The target is antibiotic biosynthesis monooxygenase.

Target sequence: MVTVGLLATLHAAPGKEDEVASFLAGALPLAQAERGTVACFCFRVDESTFGIFDAFGDADALQAHLDGDIAGALMGHAGQLLAKPPEIRQVQVLAAKLPG

Starting nanobody, numbered sequentially along the chain: QVQLVESGGGLVQAGGSLRLSCAASGYTDSIFYVGWFRQAPGKEREGVAAMFVKSGLTLYADSVKGRFTISRDKGKNTVYLQMDSLKPEDTATYYCAALTLPGGRGGKEHWGQGTQVTVSS

Computed backbone of the complex, before any changes:
């Protein structure tokens, strides 16, 4: 059951689009090591726009994720590839269908 | 609740410097992501500089890298934007914004009222 999530929008710098895609694909295993993160999606919206959606069982799990250095370190590396700071929003999950 | 108040804007000639301040009050210990955004007339609001509070990691828009520096004084609950080598294209209303950890509910974005920066050629 997921109830809260983080939605980040990332804007690749011109000429860095494929590098952002590769960075997101390679960074996913680090996010998967976080026990409280129920779901994580790294996705491409268009040529230069990407996103990350993470979902959690409760606010405590989200807080533990935000307290960790992994989110900050991932954003730090992506900052070399991004045209501007990511837009980050916390969302309430109203409904979800998950495997299992 | 968190309240954010910006100050330090003004009129400056190109090549000059300004330092913006964002004073935070209320339940400020819950802030995890804080930054500066700007909006020029007729344009969408854009992120300029941001910081993850716990790690201190900073992020900048390409248009301001090397010229702007975000910093934080935790003791005064104040975030700064040092703006050097200003250009007319930096003219905008600058907003401070913060994301807070949820208090048993969803998180919330908090925005200041903005401070005007005008850079004359």
């Amino acid at each position: 059951m997921v109830t809260v999530g983080l939605l980040a929008t990332l804007h690749a710098a011109p000429g860095k689009e494929d590098e952002v895609a590769s960075f997101l694909a390679g960074a996913l295993p680090l996010a998967q090591a976080e026990r409280g993160t129920v779901a994580c999606f790294c996705f491409r919206v268009d040529e230069s726009t990407f996103g990350i959606f993470d979902a959690f069982g409760d606010a405590d799990a989200l807080q533990a994720h935000l307290d960790g250095d992994i989110a900050g370190a991932l954003m730090g590396h992506a900052g070399q590839l991004l045209a501007k700071p990511p837009e980050i929003r916390q969302v309430q999950v109203l409904a979800a269908k998950l495997p299992g | 609740q968190v309240q954010l108040v910006e100050s330090g804007g003004g009129l400056v000639q190109a090549g000059g410097s300004l330092r913006l301040s964002c004073a935070a009050s209320g339940y400020t210990d819950s802030i995890f992501y804080v930054g500066w955004f700007r909006q020029a007339p007729g344009k969408e609001r854009e992120g300029v500089a941001a910081m993850f509070v716990k790690s201190g990691l900073t992020l900048y828009a390409d248009s301001v890298k090397g010229r702007f520096t975000i910093s934080r004084d935790k003791g005064k609950n104040t975030v700064y934007l040092q703006m050097d080598s200003l250009k007319p294209e930096d003219t905008a209303t600058y907003y401070c914004a913060a994301l807070t950890l949820p208090g048993g509910r969803g998180g919330k974005e908090h925005w200041g009222q903005g401070t005007q920066v005008t850079v004359s050629s």

All structures and outcomes here are computed predictions, and none has been measured.

With Ser55Thr in the binder's CDR2 and Leu101Val in CDR3, predicted binding falls. Both replacements add branching next to the backbone, but neither the starting design nor the mutant docks reliably, so no contact explains the drop.

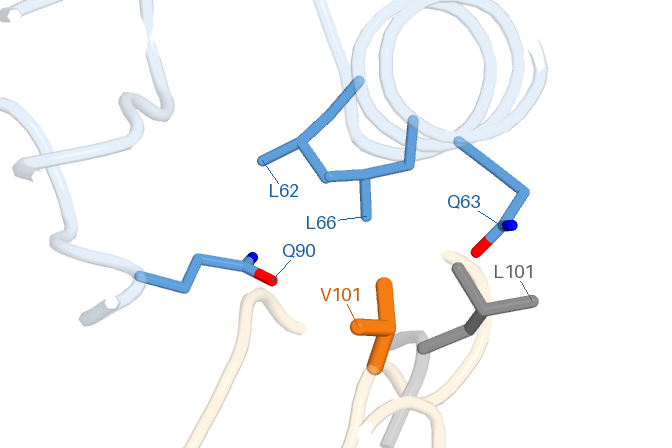
Leu101Val near target Leu62, Gln63, Leu66 and Gln90, with the old side chain gray, the new one orange and target residues blue. Only one of the repeated predictions is pictured each time, with dashes for its possible hydrogen bonds; the description keeps to bonds found in a majority of the models.

Leu57Ile in CDR2 with Gly106Arg in CDR3 seems to hurt predicted binding. One reshapes a hydrophobic side chain and the other puts a long cation at a flexible position. The placement stays uncertain.

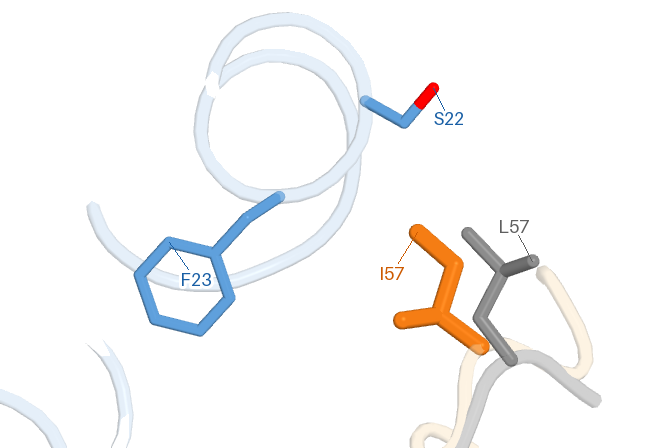
Leu57Ile near target Ser22 and Phe23, with the old binder laid onto the new pose.

What happens with Tyr33Ala and Val34Thr, both in CDR1, is that computed binding goes down. The mutant sheds an aromatic ring and gains polarity next door, without finding a definite site.

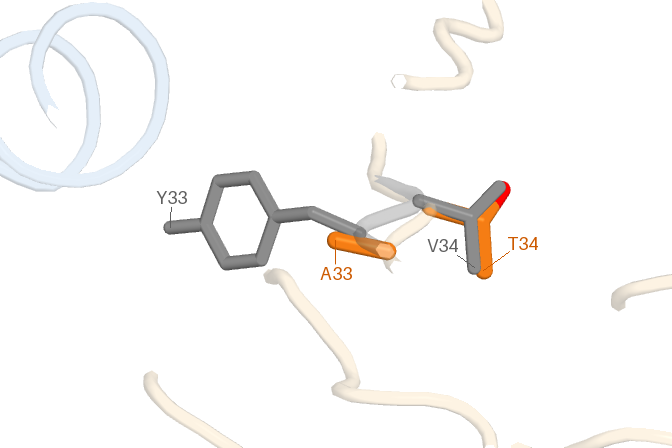
Tyr33Ala and Val34Thr, with the old binder laid onto the new pose and no target residue close enough to draw.

With Tyr33Ala and Leu57Thr in place, predicted binding falls. Both remove hydrophobic surface from the loops, though there is no dependable pose in which to judge that loss.

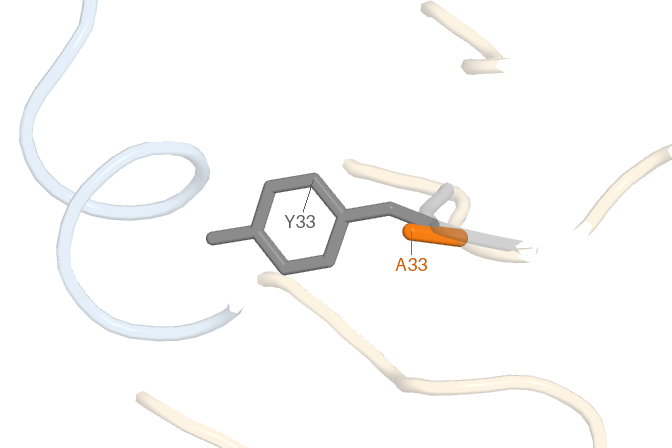
Tyr33Ala, with the old binder laid onto the new pose and no target residue in range.

Tyr33Arg with Lys54Arg in CDR2 appears to weaken modelled binding. Arginine can form salt bridges and hydrogen bonds, but no trustworthy partner emerges for either one.

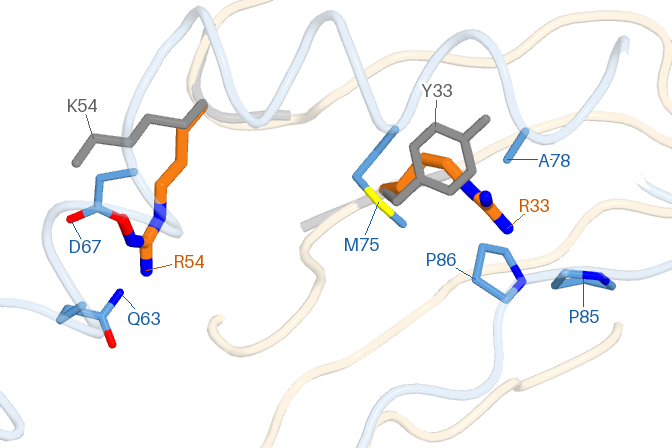
Tyr33Arg and Lys54Arg near target Gln63, Asp67, Met75 and Pro86, with the old binder laid onto the new pose.

For Leu59Tyr in CDR2 and Leu99Pro in CDR3, computed binding goes down. The added ring and the more constrained backbone leave the docking unresolved.

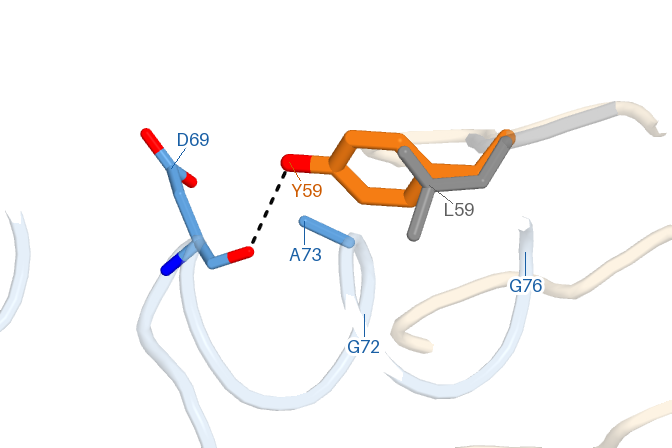
Leu59Tyr near target Asp69, Gly72, Ala73 and Gly76, with the old binder laid onto the new pose.

With Lys54Tyr and Leu57Phe, predicted binding drops. CDR2 loses a charge and becomes more aromatic, yet still has no settled place on the target.

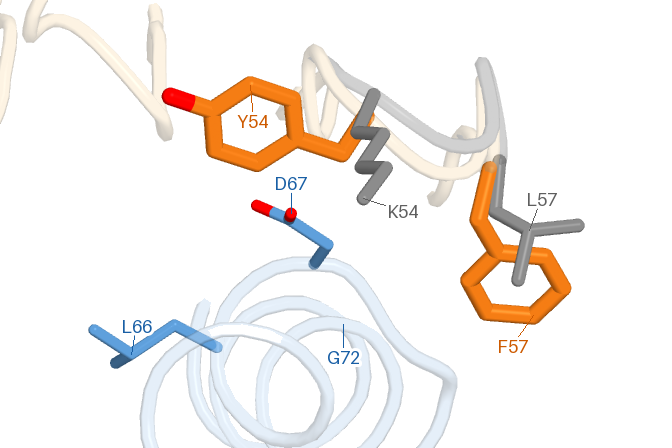
Leu57Phe and Lys54Tyr near target Leu66, Asp67 and Gly72, with the old binder laid onto the new pose.

Phe52Gln in CDR2 with Leu101Thr seems to hurt predicted binding. Both trade hydrophobic side chains for polar ones, and again no reliable contacts account for the result. The starting design is still the parent.

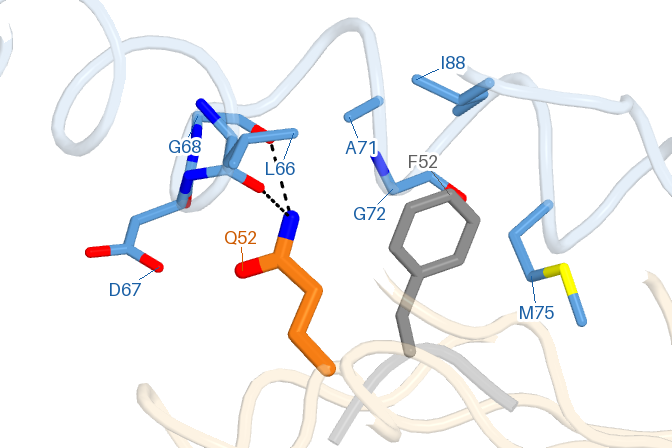
Phe52Gln near target Leu66, Gly72, Met75 and Ile88.

With Leu99Trp and Pro102Gln, both in CDR3, computed binding goes up sharply. A well-defined complex appears, in which the backbone of binder Gln102 hydrogen bonds to Gln90 on a target strand, while Trp99 only grazes target Ile88 and Arg89. Removing proline restores a backbone NH and frees the loop, which may let it lie along that strand. The share due to each replacement is unknown, and both go into the new parent.

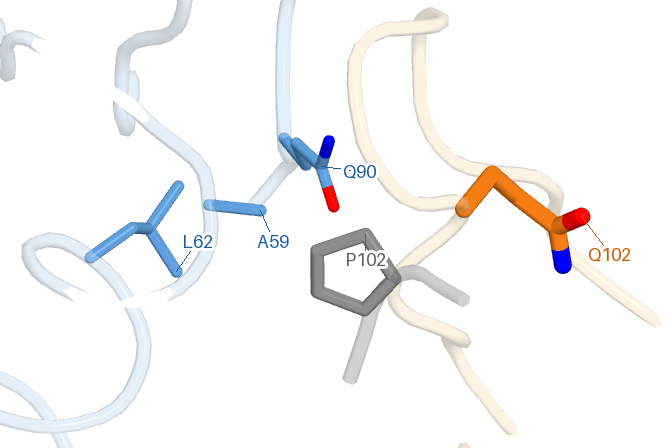
Pro102Gln near target Ala59, Leu62 and Gln90.

With Phe52Tyr and the CDR3 replacement Gly107Asp, predicted binding falls steeply. In the parent, Phe52 rests against target Met75 and Ile88, and Gly107 forms a backbone-to-backbone hydrogen bond with target Gln90. The mutant loses its defined pose. A hydroxyl in a nonpolar patch or a less flexible CDR3 could be responsible, and the pair is dropped.

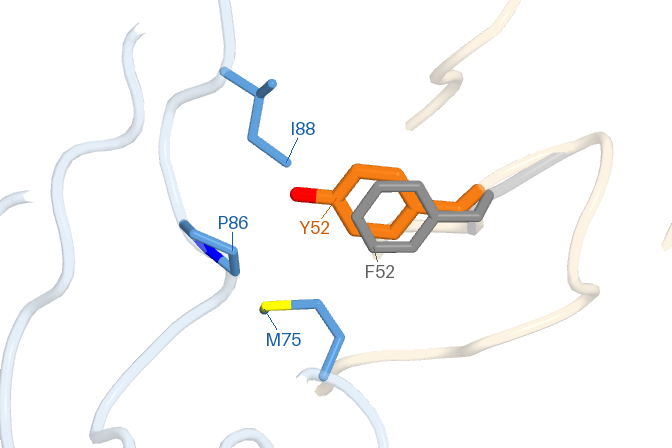
Phe52Tyr near target Met75, Pro86 and Ile88, with the mutant laid onto the parent's pose.

Leu57Ile with Leu101Arg seems to help predicted binding. Ile57 keeps leucine's contacts with Met75 and Gly76 on a target helix. Leu101 lies against target Leu62, Leu66 and Gln90, whereas Arg101 keeps Leu66 and forms a salt bridge with Asp67, which suits a long nonpolar stem with a charged tip.

The rest of the interface shifts too. Binder Lys54 gives up its own bridge to Asp67 and Phe32 leaves target Ile88, while framework Phe37 and Arg45 engage target Glu87, the arginine through a salt bridge. The gain may therefore be spread widely. This mutant becomes the parent.

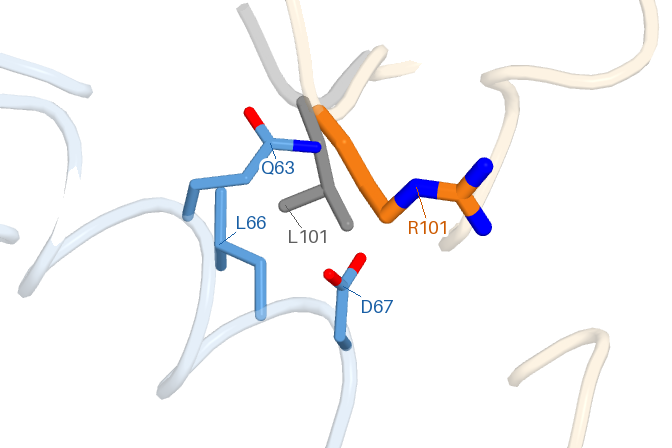
Leu101Arg near target Gln63, Leu66 and Asp67, with the old binder laid onto the new pose.

What happens with Tyr33Ala and Gln102Glu is that computed binding goes far down. The parent's Tyr33 hydrogen bonds to the backbone of target Pro86 and covers Ile88, and alanine can supply neither the hydroxyl nor the ring. Gln102, which touches target Gln63, meanwhile becomes an anion. Either change could explain why the docking turns uncertain, and neither is kept.

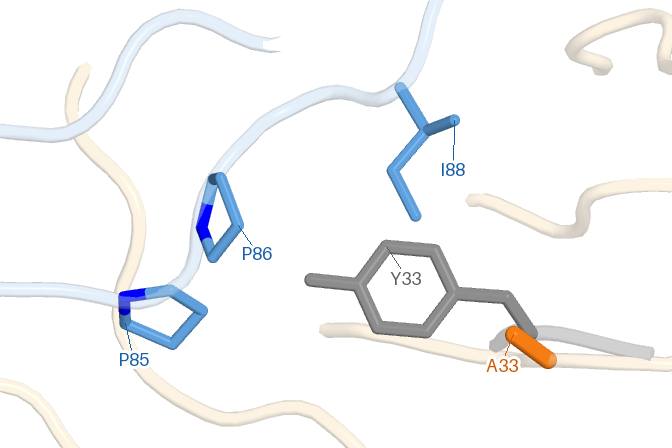
Tyr33Ala near target Pro85, Pro86 and Ile88, with the mutant laid onto the parent's pose.

With Arg101Leu and Lys108Phe in CDR3, predicted binding falls heavily and the pose becomes unreliable. The replacements remove the charge that pairs with target Asp67 and the lysine that leans on and hydrogen bonds to target Gln90. An earlier parent docks well with Leu101, which casts suspicion on Phe108 without isolating it. The parent stands.

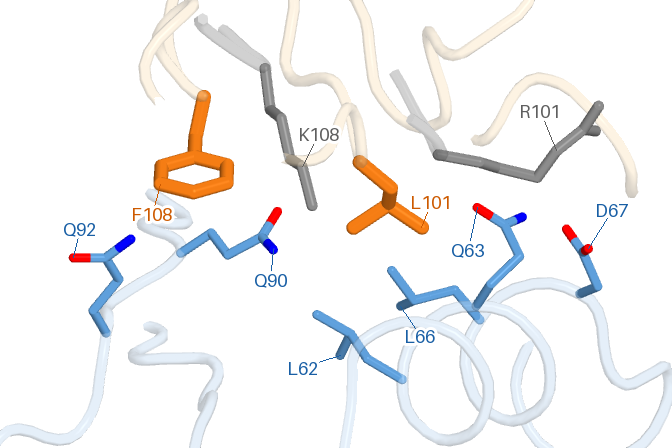
Arg101Leu and Lys108Phe near target Leu66, Asp67, Gln90 and Gln92.

Leu59Phe with Arg101Val appears to improve modelled binding. Leu59 touches target Met75, Gly79 and Pro85, and Phe59 extends that set to Leu82 and Pro86. A broad ring plausibly fills this nonpolar meeting of helix and loop more fully. Val101 gives up the salt bridge and only brushes target Leu62, Gln63, Leu66 and Gln90, so that bridge seems dispensable.

Elsewhere, binder Phe32 gains target Leu6 and Ile88, Ile57 reaches target Gly72 as Phe52 leaves it, and the framework contacts with Glu87 disappear. Both replacements are carried forward in the new parent.

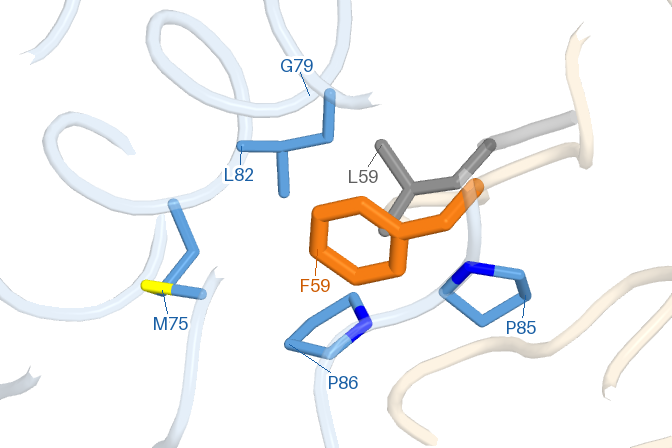
Leu59Phe near target Met75, Gly79, Leu82, Pro85 and Pro86.

For Ser55Thr with Gly107Asp, computed binding stays about level. Ser55 has no lasting contact, and Thr55 merely skims target Gly72. Asp107 loses glycine's backbone bond to target Gln90, but binder Val101 settles against target Ala59 and Leu62, and Lys108 against Gln90, perhaps in compensation. Aspartate is thus tolerated in this setting, though the parent is retained.

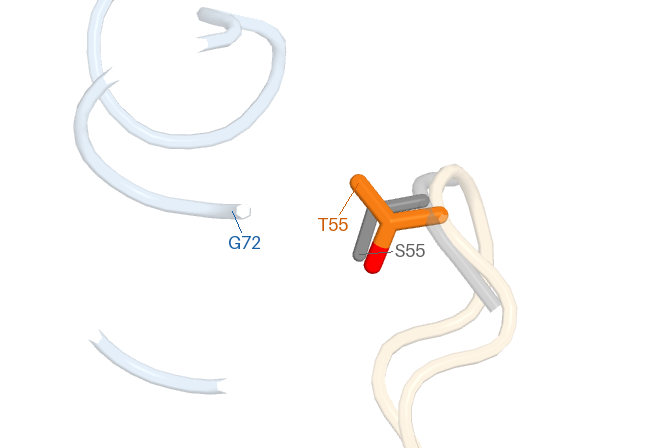
Ser55Thr near target Gly72.

With Phe52Tyr and Ile57Ala, predicted binding holds roughly steady. Phe52 sits against target Ile88, while Tyr52 lies against Leu66, Gly72 and Met75 and hydrogen bonds to the Leu66 backbone. Ala57 exchanges isoleucine's contacts with target Gly72 and Gly76 for Met75. The smaller neighbor may give tyrosine room to satisfy its hydroxyl, but there is no net gain to carry forward.

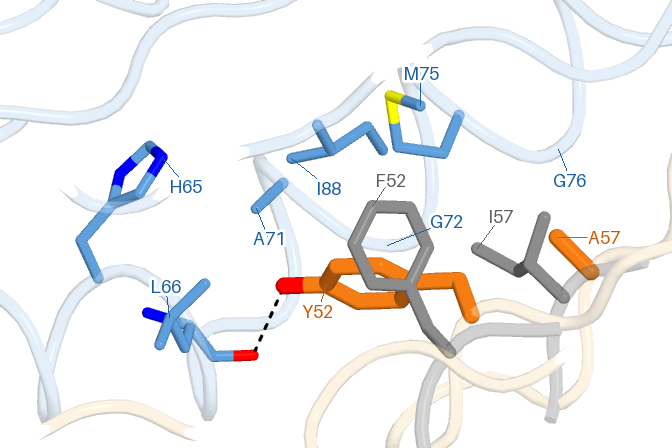
Phe52Tyr and Ile57Ala near target Leu66, Gly72, Met75, Gly76 and Ile88.

Ile57Ser with Gly104Ser in CDR3 seems to matter little for predicted binding. Ser57 swaps nonpolar contact with target Gly72 and Gly76 for a hydrogen bond to the Gly72 backbone. Gly104 grazes target Gln92, and Ser104 touches a wider area just as lightly. Binder Phe52, Lys54 and Ser55 gain contacts at target Gly72 and Asp69, while Phe32 loses Leu6. These exchanges apparently cancel, and the parent is unchanged.

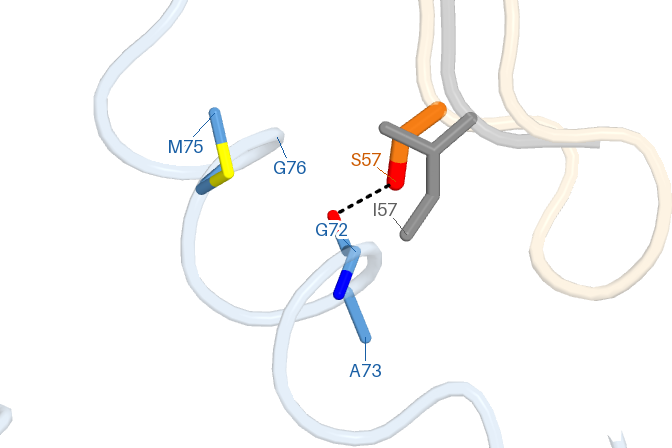
Ile57Ser near target Gly72, Ala73, Met75 and Gly76.

What happens with Phe52Tyr and Gln102Pro is that computed binding goes down sharply. Tyr52 stays against target Ile88, as phenylalanine does, but Pro102 loses the backbone bond to target Gln90 and finds no steady substitute. Binder Phe32 also leaves target Leu6. Proline's rigid ring and missing NH make it the likelier cause, although Tyr52 here lacks the hydrogen bond it makes beside Ala57. The pair is not kept.

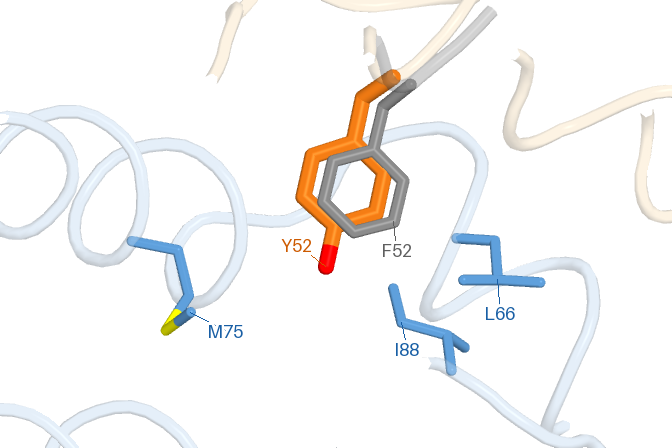
Phe52Tyr near target Leu66, Met75 and Ile88.

With Tyr33Ile and Lys54Val, predicted binding falls a long way and the pose is no longer dependable. Isoleucine is hydrophobic but cannot reproduce tyrosine's hydrogen bond to target Pro86. Valine removes a long cationic side chain from beside target Asp67. Either loss could matter, and the parent remains.

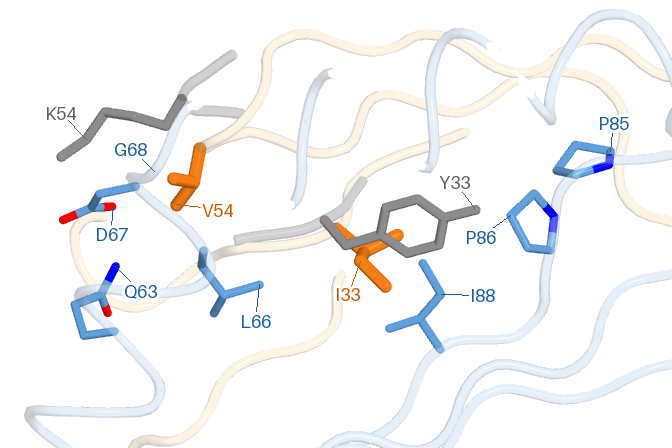
Tyr33Ile and Lys54Val near target Asp67, Pro86 and Ile88, with the mutant laid onto the parent's pose.

The best design overall carries Leu57Ile, Leu59Phe, Leu99Trp, Leu101Val and Pro102Gln. It is predicted to bind far better than the start, with a well-defined interface.

Final sequence: QVQLVESGGGLVQAGGSLRLSCAASGYTDSIFYVGWFRQAPGKEREGVAAMFVKSGITFYADSVKGRFTISRDKGKNTVYLQMDSLKPEDTATYYCAAWTVQGGRGGKEHWGQGTQVTVSS

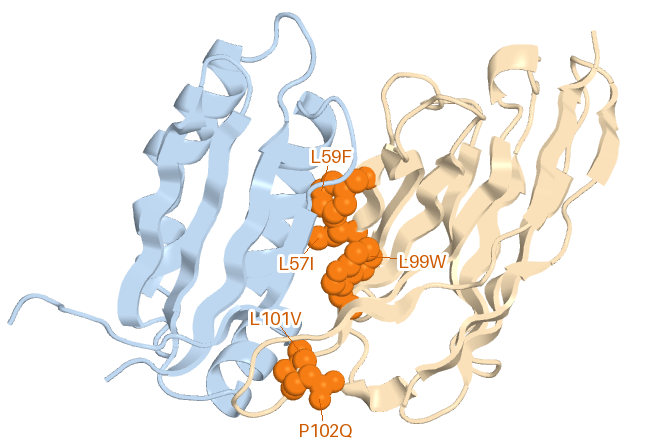
The final complex, with the target pale blue, the binder pale orange and side chains that differ from the start as orange spheres.

Against this target, the predictions favor a cluster of aromatic binder side chains. Phe32, Tyr33 and Phe52 gather around target Ile88, with Phe32 also reaching Leu6 and Leu66, and Tyr33 bonding to the Pro86 backbone. Phe59 covers the nonpolar surface from target Met75 to Pro86. Binder Ala50, Ala61, Asp62 and Lys65 extend the interface along target Leu82 to Pro85, the last two through hydrogen bonds to its backbone.

They also favor a CDR3 whose backbone can bond to target Gln90, as it does at Gln102 and Gly107, with Trp99 retained and Lys54 of CDR2 beside target Asp67. Position 57 accepts isoleucine or, with accompanying changes, alanine or serine. Position 101 accommodates valine, leucine or arginine, depending on its surroundings.

The changes to avoid are proline at 102 and replacement of Tyr33, with caution also over Gln102Glu, Lys54Val and Lys108Phe. Each of these warnings comes from paired replacements, so the blame on any single residue is an inference.